The nanobody in this study covers a surface made mostly of loops on a SiaC family regulatory phosphoprotein domain-containing protein from Crocinitomicaceae. Exposed proline, isoleucine and tyrosine side chains lie there alongside a run of acidic ones. Every structure and binding outcome here comes from computation, not experiment.

Target sequence: MNEFKTDGTPKTPSISGEVENGQISIKGICIPEDARNFFLPFRDWLLEFTEYTSNKINVEVDLEYFNTSTSNILLDVFKHLHRTAQSKEVSITWVYEEDDVDMKEVGEDYQIMVGDIIELKSKSILN

Starting nanobody: EVQLVESGGGLVQTGDSLRLSCAASGSTSSIKMMAWFRQAPGKQRELVARVFVDDFAKYADFAKVRFTISRDTAKQTVYLQMSSLRPEDTAVYYCAVKSVDDEYWGQGTQVTVSS

Backbone model:
């Protein structure tokens, strides 16, 4: 199956899925006007990939800002990954900037809803 | 490539107000976020405020009450309105811009608040 890649824009994240190593990344800002349409290609790719891969699946979500419709789509993605984790090794890393209390709390809410498949990781915005 | 020019810094008294400006030029259509950081002597650089392309703003806790970030999309300029300034606000203030691929920083503007 093919790799997945979409480039980021000021309102939408970059998304990559590497088939050979099972690394999936969602990074940037996600405030699309139509979140379902934006995510549909990635959702379709993810459903296929999680069915056929024999690799560990590692998903990193590193979003600086996102809207409510994105929040609902992410929940659906995480629920699918939780179901996949019943038969395959799956991890989700929720990355938040260490001074962004709100984003940390969103990650904690996802942990409550989906389980400890989600791990929180802080990053510094200072260099 | 984005170029940033800060202005508005200076020496002021405790209780004064000051407005910082940062004009962006170049490839500004790729900008996803504009921000102000500050660095006081002997301290690490810290976020003050940031604003996204939909004009939603986030603030550090120390800035929520006294500082306002805003932008003028026609001028590609971000502002930091600072009020009720205190000596602990003394720092070099940096404009920062994130594009989809890169980060850009201004050279900084000094703000000094005397007691």
């Amino acid at each position: 199956m093919n790799e997945f890649k979409t480039d980021g824009t000021p309102k939408t994240p970059s998304i990559s899925g590497e088939v050979e190593n099972g690394q999936i990344s969602i990074k940037g800002i996600c405030i699309p006007e139509d979140a379902r349409n934006f995510f549909l290609p990635f959702r379709d790719w993810l459903l296929e990939f999680t069915e056929y891969t024999s690799n560990k699946i590692n998903v990193e979500v590193d979003l600086e800002y996102f809207n409510t419709s994105t929040s609902n789509i992410l929940l659906d993605v995480f629920k699918h990954l939780h179901r996949t984790a019943q038969s395959k090794e799956v991890s989700i890393t929720w990355v938040y900037e260490e001074d962004d209390v709100d984003m940390k709390e969103v990650g904690e809410d996802y942990q409550i809803m989906v389980g400890d498949i989600i791990e929180l990781k802080s990053k510094s915005i200072l260099n | 490539e984005v170029q940033l020019v800060e202005s508005g810094g200076g020496l002021v008294q405790t209780g004064d107000s000051l407005r910082l400006s940062c004009a962006a030029s170049g490839s500004t259509s790729s900008i996803k976020m504009m921000a102000w950081f500050r660095q006081a002597p002997g301290k690490q650089r810290e976020l003050v405020a940031r604003v996204f392309v939909d004009d939603f703003a986030k603030y550090a806790d120390f800035a929520k009450v006294r500082f306002t970030i805003s932008r003028d999309t026609a001028k590609q300029t971000v502002y930091l309105q600072m009020s009720s300034l205190r000596p602990e606000d003394t720092a070099v203030y940096y404009c920062a811009v994130k594009s989809v691929d890169d980060e850009y920083w201004g050279q900084g503007t000094q703000v000094t608040v005397s007691s």

Residues are numbered sequentially along each chain, not by an antibody scheme. Mutations are always in the nanobody, and each design is built on the running best and compared with it.

## Design 1: changes in CDR1 and CDR2

What happens when S30T, R50F, F52D and D54L are combined? Predicted affinity decreases sharply, and no reliable complex emerges. In the starting nanobody, Arg50 forms salt bridges with target Glu97 and Asp100, Phe52 rests on target Ile29 and Tyr65, and Asp54 hydrogen-bonds to that tyrosine. Ser30 only grazes target Pro10. With so much altered, no single mutation can be blamed.

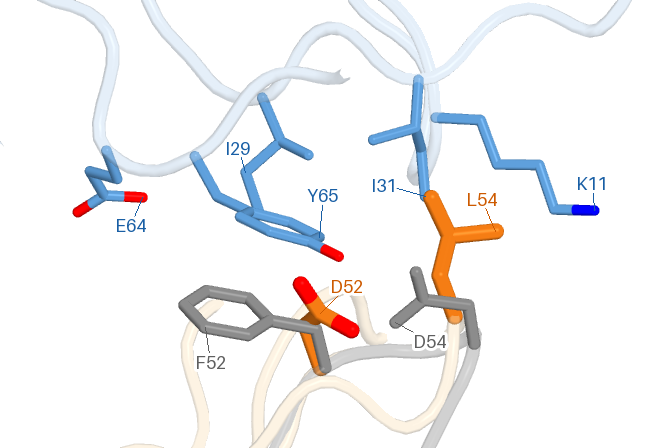
F52D and D54L, laid onto the earlier pose near target Ile29, Ile31 and Tyr65, with old side chains gray, new ones orange and target residues blue. In every panel, a dashed line is a polar contact in that particular model; some don't hold up in repeat predictions, and the text doesn't count them.

## Design 2: positions 32 and 52

How do K32F and F52V fare together? They are predicted to be very damaging, leaving the binding pose uncertain. Lys32 in CDR1 lies against target Pro10 and Ile29 and pairs with target Glu64. Phenylalanine cannot make that salt bridge, and valine offers less surface than Phe52, so either change could contribute.

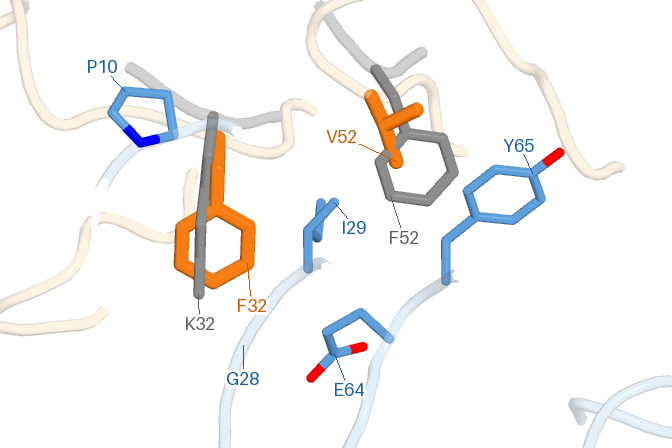
K32F and F52V with target Pro10, Ile29, Glu64 and Tyr65.

## Design 3: valine at 52

And F52V alone? It too comes out far behind in the prediction, without a dependable pose. The starting interface seems to rely on the CDR2 ring that covers target Ile29 and Tyr65. This mutation could account for the previous result, which leaves K32F an open question.

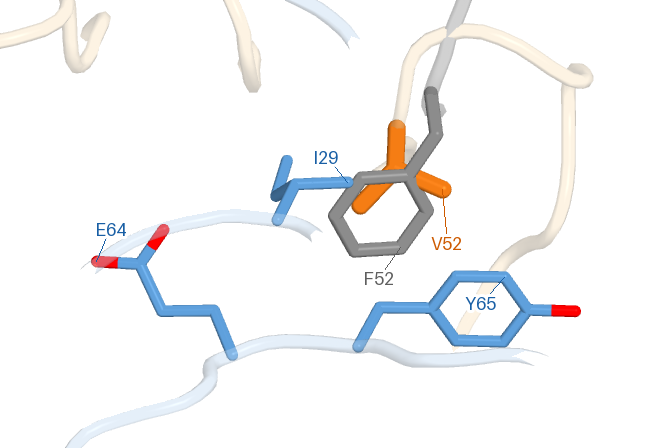
F52V with target Ile29, Glu64 and Tyr65.

## Design 4: changes in every CDR

What about S30A, R50Y, V53S and E103M? The design is predicted to bind much worse and cannot be placed with confidence. Tyrosine lacks the charge that pairs Arg50 with target Glu97 and Asp100, and serine is a smaller, polar substitute for Val53, which meets target Pro10 and Lys11. Ser30 and Glu103 have only marginal contacts to lose, though the effects cannot be separated.

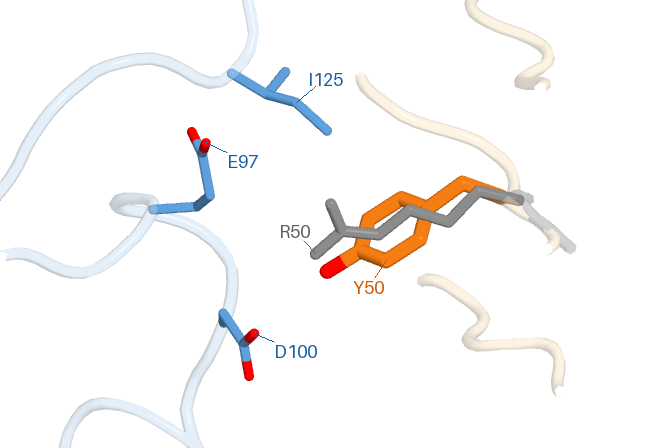
R50Y with target Glu97, Asp100 and Ile125.

## Design 5: leucine at 54

What does D54L do by itself? Predicted affinity falls steeply, and no convincing pose remains. Asp54 in CDR2 touches target Ile31 and Tyr65, neighbors that might seem to suit leucine. But leucine cannot hydrogen-bond to the tyrosine, which suggests that this position needs a small polar side chain.

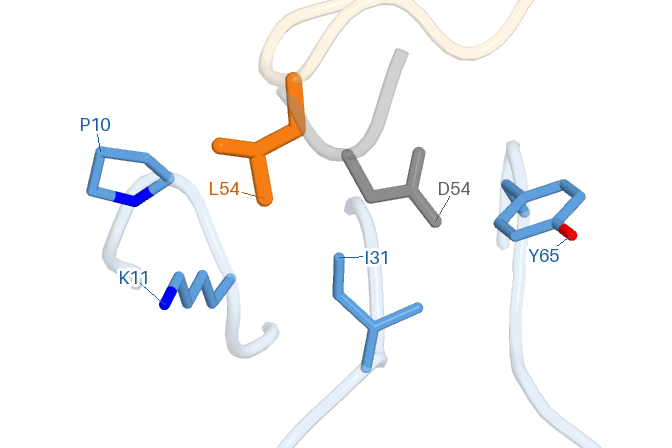
D54L with target Pro10, Ile31 and Tyr65.

## Design 6: positions 32, 56, 57 and 103

What follows from K32F, F56H, A57T and E103K? The combination is predicted to be advantageous and becomes the running best. Phe32 gives up the lysine's salt bridge but lies across target Pro10, Gly28, Ile29 and Glu64, while the nanobody's Arg50 picks up the pairing with Glu64. In CDR3, Glu103 only brushed target Asn127, whereas Lys103 forms a salt bridge with target Glu97 and a hydrogen bond to the backbone of target Ile125.

His56 stays on target Tyr65, and position 57 has no steady contact before or after. Some framework packing on target Ile125 and Leu126 is lost. All four mutations carry forward and, for now, share the credit.

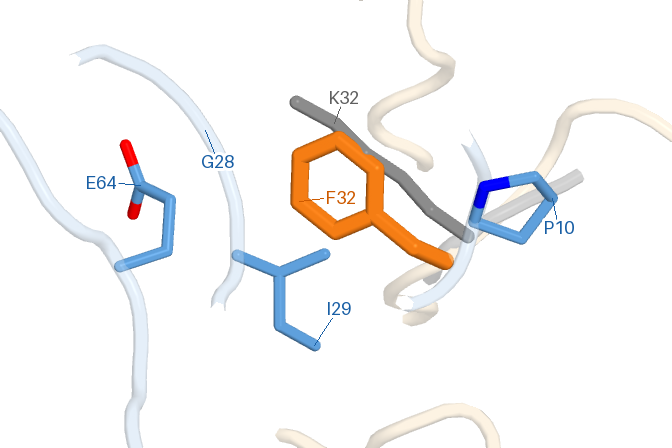
K32F with target Pro10, Gly28, Ile29 and Glu64.

## Design 7: positions 30 and 56

How does S30P do alongside the reversal H56F? The pair comes out behind in the prediction. Pro30 settles against target Pro10, and Phe56 meets target Tyr65 as histidine does. Elsewhere, though, Phe32 loses target Gly28 and Phe52 loses target Glu64. A local gain may come at the cost of neighboring contacts, but which mutation is responsible is unclear.

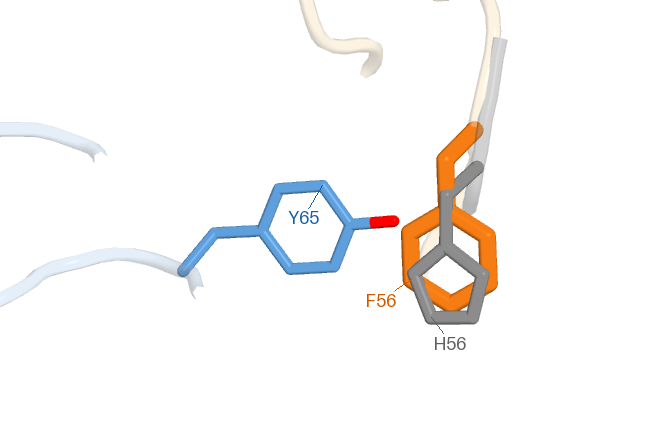
H56F with target Tyr65.

## Design 8: positions 53 and 54

What is the effect of V53I with D54R? They are predicted to be highly damaging, with no trustworthy pose. Val53 only skims the target at this stage, while Asp54 sits against target Ile31. Arginine is far longer and oppositely charged, so a poor fit at 54 is plausible, although Ile53 may also play a part.

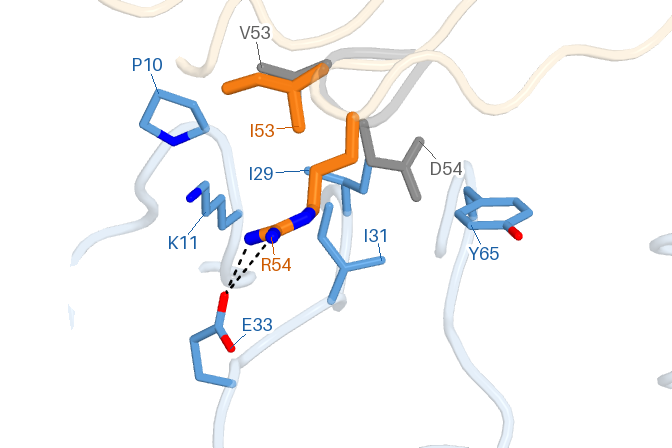
V53I and D54R with target Pro10, Lys11, Ile31 and Tyr65.

## Design 9: positions 31, 32, 52 and 98

Where do I31S, F32E, F52M and K98L lead? To a design predicted to bind far worse, with an unresolved pose. Glutamate replaces the Phe32 ring with a negative charge near target Glu64, and leucine removes the salt bridges from Lys98 to target Glu64 and Glu97. The Phe52 ring goes too, as does the nanobody's Ile31, which grazes target Pro10. Charge repulsion is one possible cause among several.

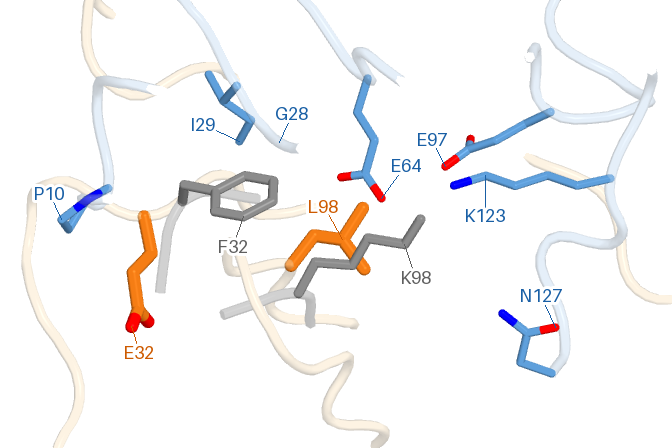
F32E and K98L with target Pro10, Ile29, Glu64 and Glu97.

## Design 10: valine at 52 in a new setting

What does F52V do on the current running best? This time predicted affinity increases, and the mutation is kept. Valine still reaches target Ile29 and Tyr65 but leaves target Glu64, which the nanobody's Met33 now contacts. Arg50 loses its salt bridge to target Glu97.

The same mutation was predicted to be very damaging in the starting nanobody. Perhaps the changes from design 6 anchor the complex well enough to make the large ring dispensable.

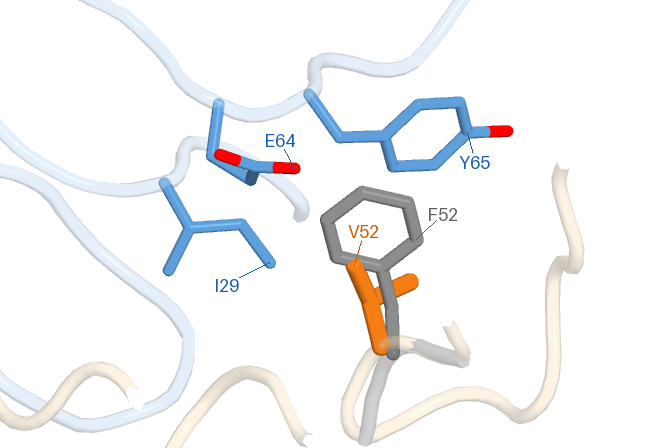
F52V with target Ile29, Glu64 and Tyr65.

## Design 11: glutamate at 103

What if K103E restores the original residue? The design falls far behind in the prediction. The salt bridge to target Glu97 and the hydrogen bond to the target's Ile125 backbone disappear, and glutamate finds no steady partner. Framework Arg45 also loses target Leu126. This single reversal isolates Lys103 as important, probably because its positive tip suits both an acid and a backbone carbonyl.

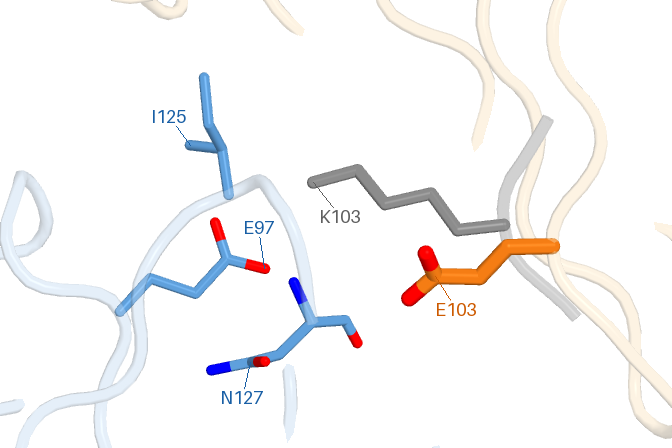
K103E with target Glu97, Ile125 and Asn127.

## Design 12: isoleucine at 30

How does S30I fare? It is predicted to bind worse. Isoleucine, like serine, makes only glancing contact with target Pro10, so the added hydrophobic bulk finds little to cover. The contacts do not explain the decline.

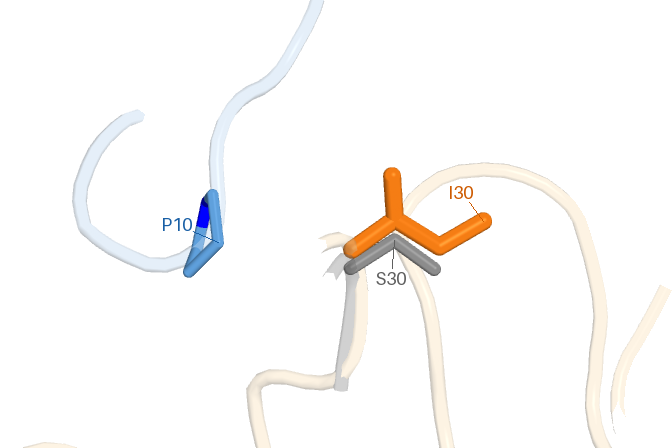
S30I with target Pro10.

## Design 13: glutamine at 58

What does K58Q change? Predicted affinity decreases. Lys58 in CDR2 forms a salt bridge with target Asp100, whereas neutral glutamine only brushes Asp100 and nearby Asp102. The nanobody's Arg50 switches from target Glu64 to Asp100, apparently without making up the loss. These aspartates seem to favor a positive charge at 58.

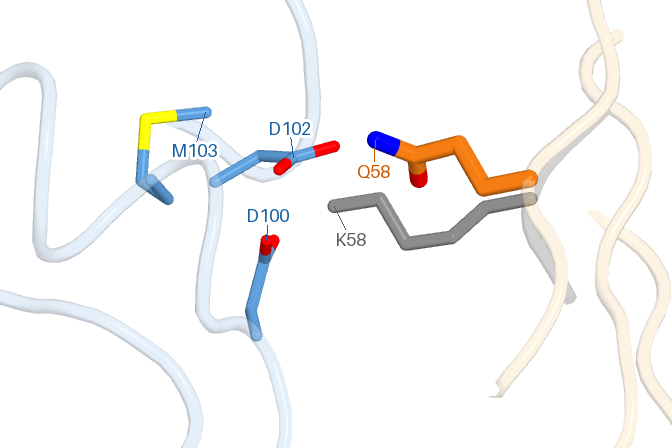
K58Q with target Asp100, Asp102 and Met103.

## Design 14: asparagines at 54 and 98

What comes of D54N with K98N? The pair comes out ahead in the prediction and joins the running best. Asn54 keeps the aspartate's size and its contact with target Ile31. Asn98 in CDR3 gives up salt bridges to target Glu64 and Glu97, but also removes a positive charge close to target Lys123.

Meanwhile, Lys58 gains a salt bridge to target Asp102 and Val100 packs against target Pro10, although Arg50 loses target Glu64 and Val52 loses target Ile29. Reduced repulsion and a resettled interface may outweigh the losses, but neither mutation is tested alone.

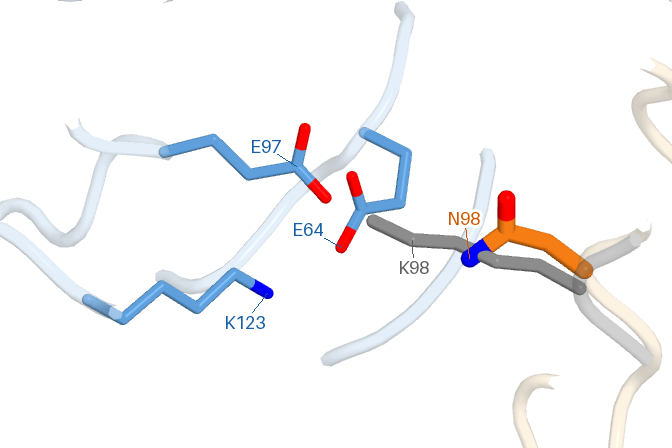
K98N with target Glu64, Glu97 and Lys123.

## Design 15: tryptophan at 29

What does S29W do in CDR1? It is predicted to be damaging. Even this large ring gets no more than the serine's faint contact with target Pro10, and the contacts offer no clear reason for the drop.

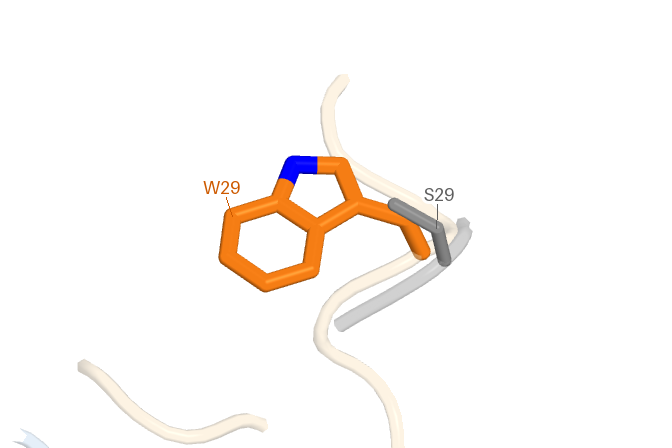
S29W, with no target residue close enough to be drawn.

## Design 16: positions 32 and 58

How do F32Y and K58H perform? Together they are predicted to bind worse. Tyr32 keeps the phenylalanine's contacts, but histidine, shorter than lysine and mostly uncharged, loses the salt bridges to target Asp100 and Asp102. Arg50 again takes up target Asp100. The resemblance to K58Q points toward position 58, without clearing the tyrosine.

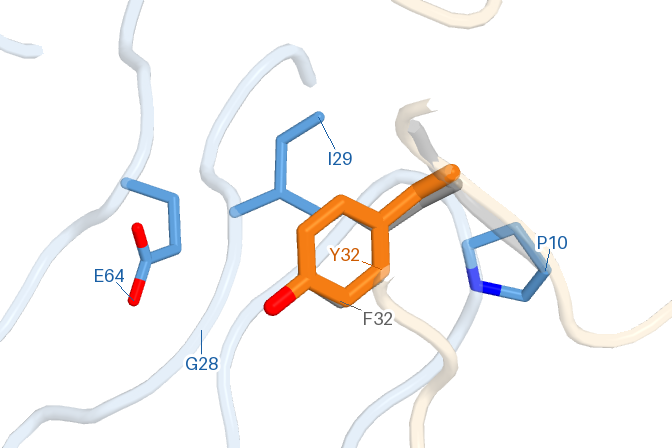
F32Y with target Pro10, Gly28, Ile29 and Glu64.

## Design 17: positions 32, 52, 54 and 103

What happens with F32Y, V52F, N54D and K103S? Predicted affinity drops a long way. Phe52 regains target Ile29 and Glu64, and Asp54 hydrogen-bonds to target Tyr65. However, Tyr32 loses target Glu64, Lys58 loses target Asp102, and Ser103 keeps none of the lysine's bonds. Given design 11, removing Lys103 is a likely contributor.

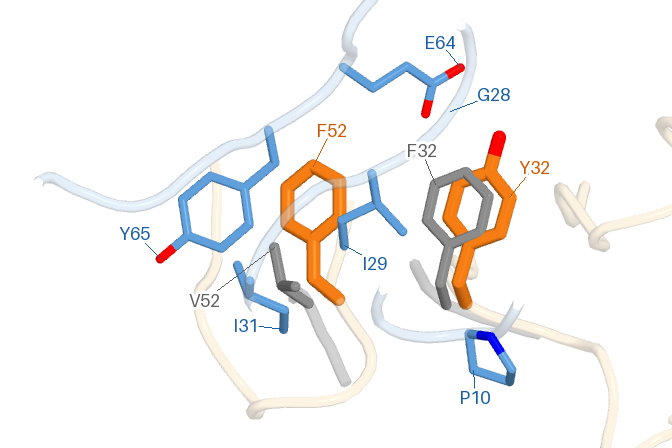
F32Y and V52F with target Pro10, Ile29, Glu64 and Tyr65.

## Design 18: leucines at 30 and 32

What about S30L with F32L? They are predicted to be severely damaging, and no credible pose is found. Leucine is hydrophobic but lacks the flat face that Phe32 lays across target Pro10, Gly28 and Ile29, so shape may matter here. Leu30 could also contribute, since isoleucine at that position lowers predicted affinity by itself.

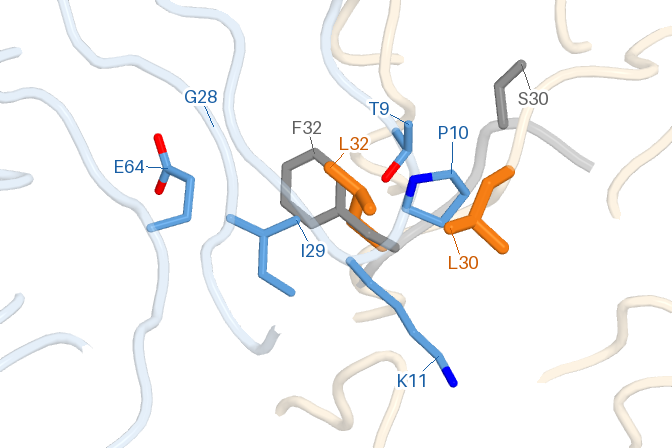
F32L and S30L, laid onto the earlier pose near target Pro10, Gly28, Ile29 and Glu64.

## What the predictions favor

The best design overall is design 14, which carries K32F, F52V, D54N, F56H, A57T, K98N and E103K. It is predicted to bind far better than the starting nanobody, with a confidently modelled interface.

Final nanobody: EVQLVESGGGLVQTGDSLRLSCAASGSTSSIFMMAWFRQAPGKQRELVARVVVNDHTKYADFAKVRFTISRDTAKQTVYLQMSSLRPEDTAVYYCAVNSVDDKYWGQGTQVTVSS

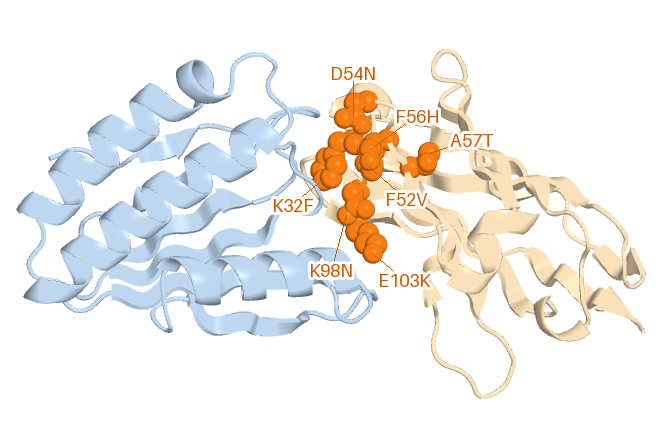
The final complex, with the target pale blue, the nanobody pale orange and side chains that differ from the start as orange spheres.

The predictions favor positive charge at specific places along the target's acidic side. Lys103 pairs with target Glu97 and bonds to the Ile125 backbone, while Lys58 meets target Asp100 and Asp102. Single mutations support both. At 98, near target Lys123, neutral asparagine serves in the best design.

They also favor close packing over the target's loops. Phe32 covers target Pro10, Gly28, Ile29 and Glu64, though its advantage is never isolated, and Val100 lies along target Gly8 to Pro10. Val52 and His56 meet target Tyr65, and small, polar Asn54 sits against target Ile31. Framework Phe37, Arg45 and Trp105 cover target Ile125 and Leu126.

The predictions argue against removing the positive charge at 58 or 103, putting leucine at 54, or adding hydrophobic bulk at 29 or 30. At 52, they favor valine only once the rest of the interface has changed, so that side chain should be judged together with its surroundings.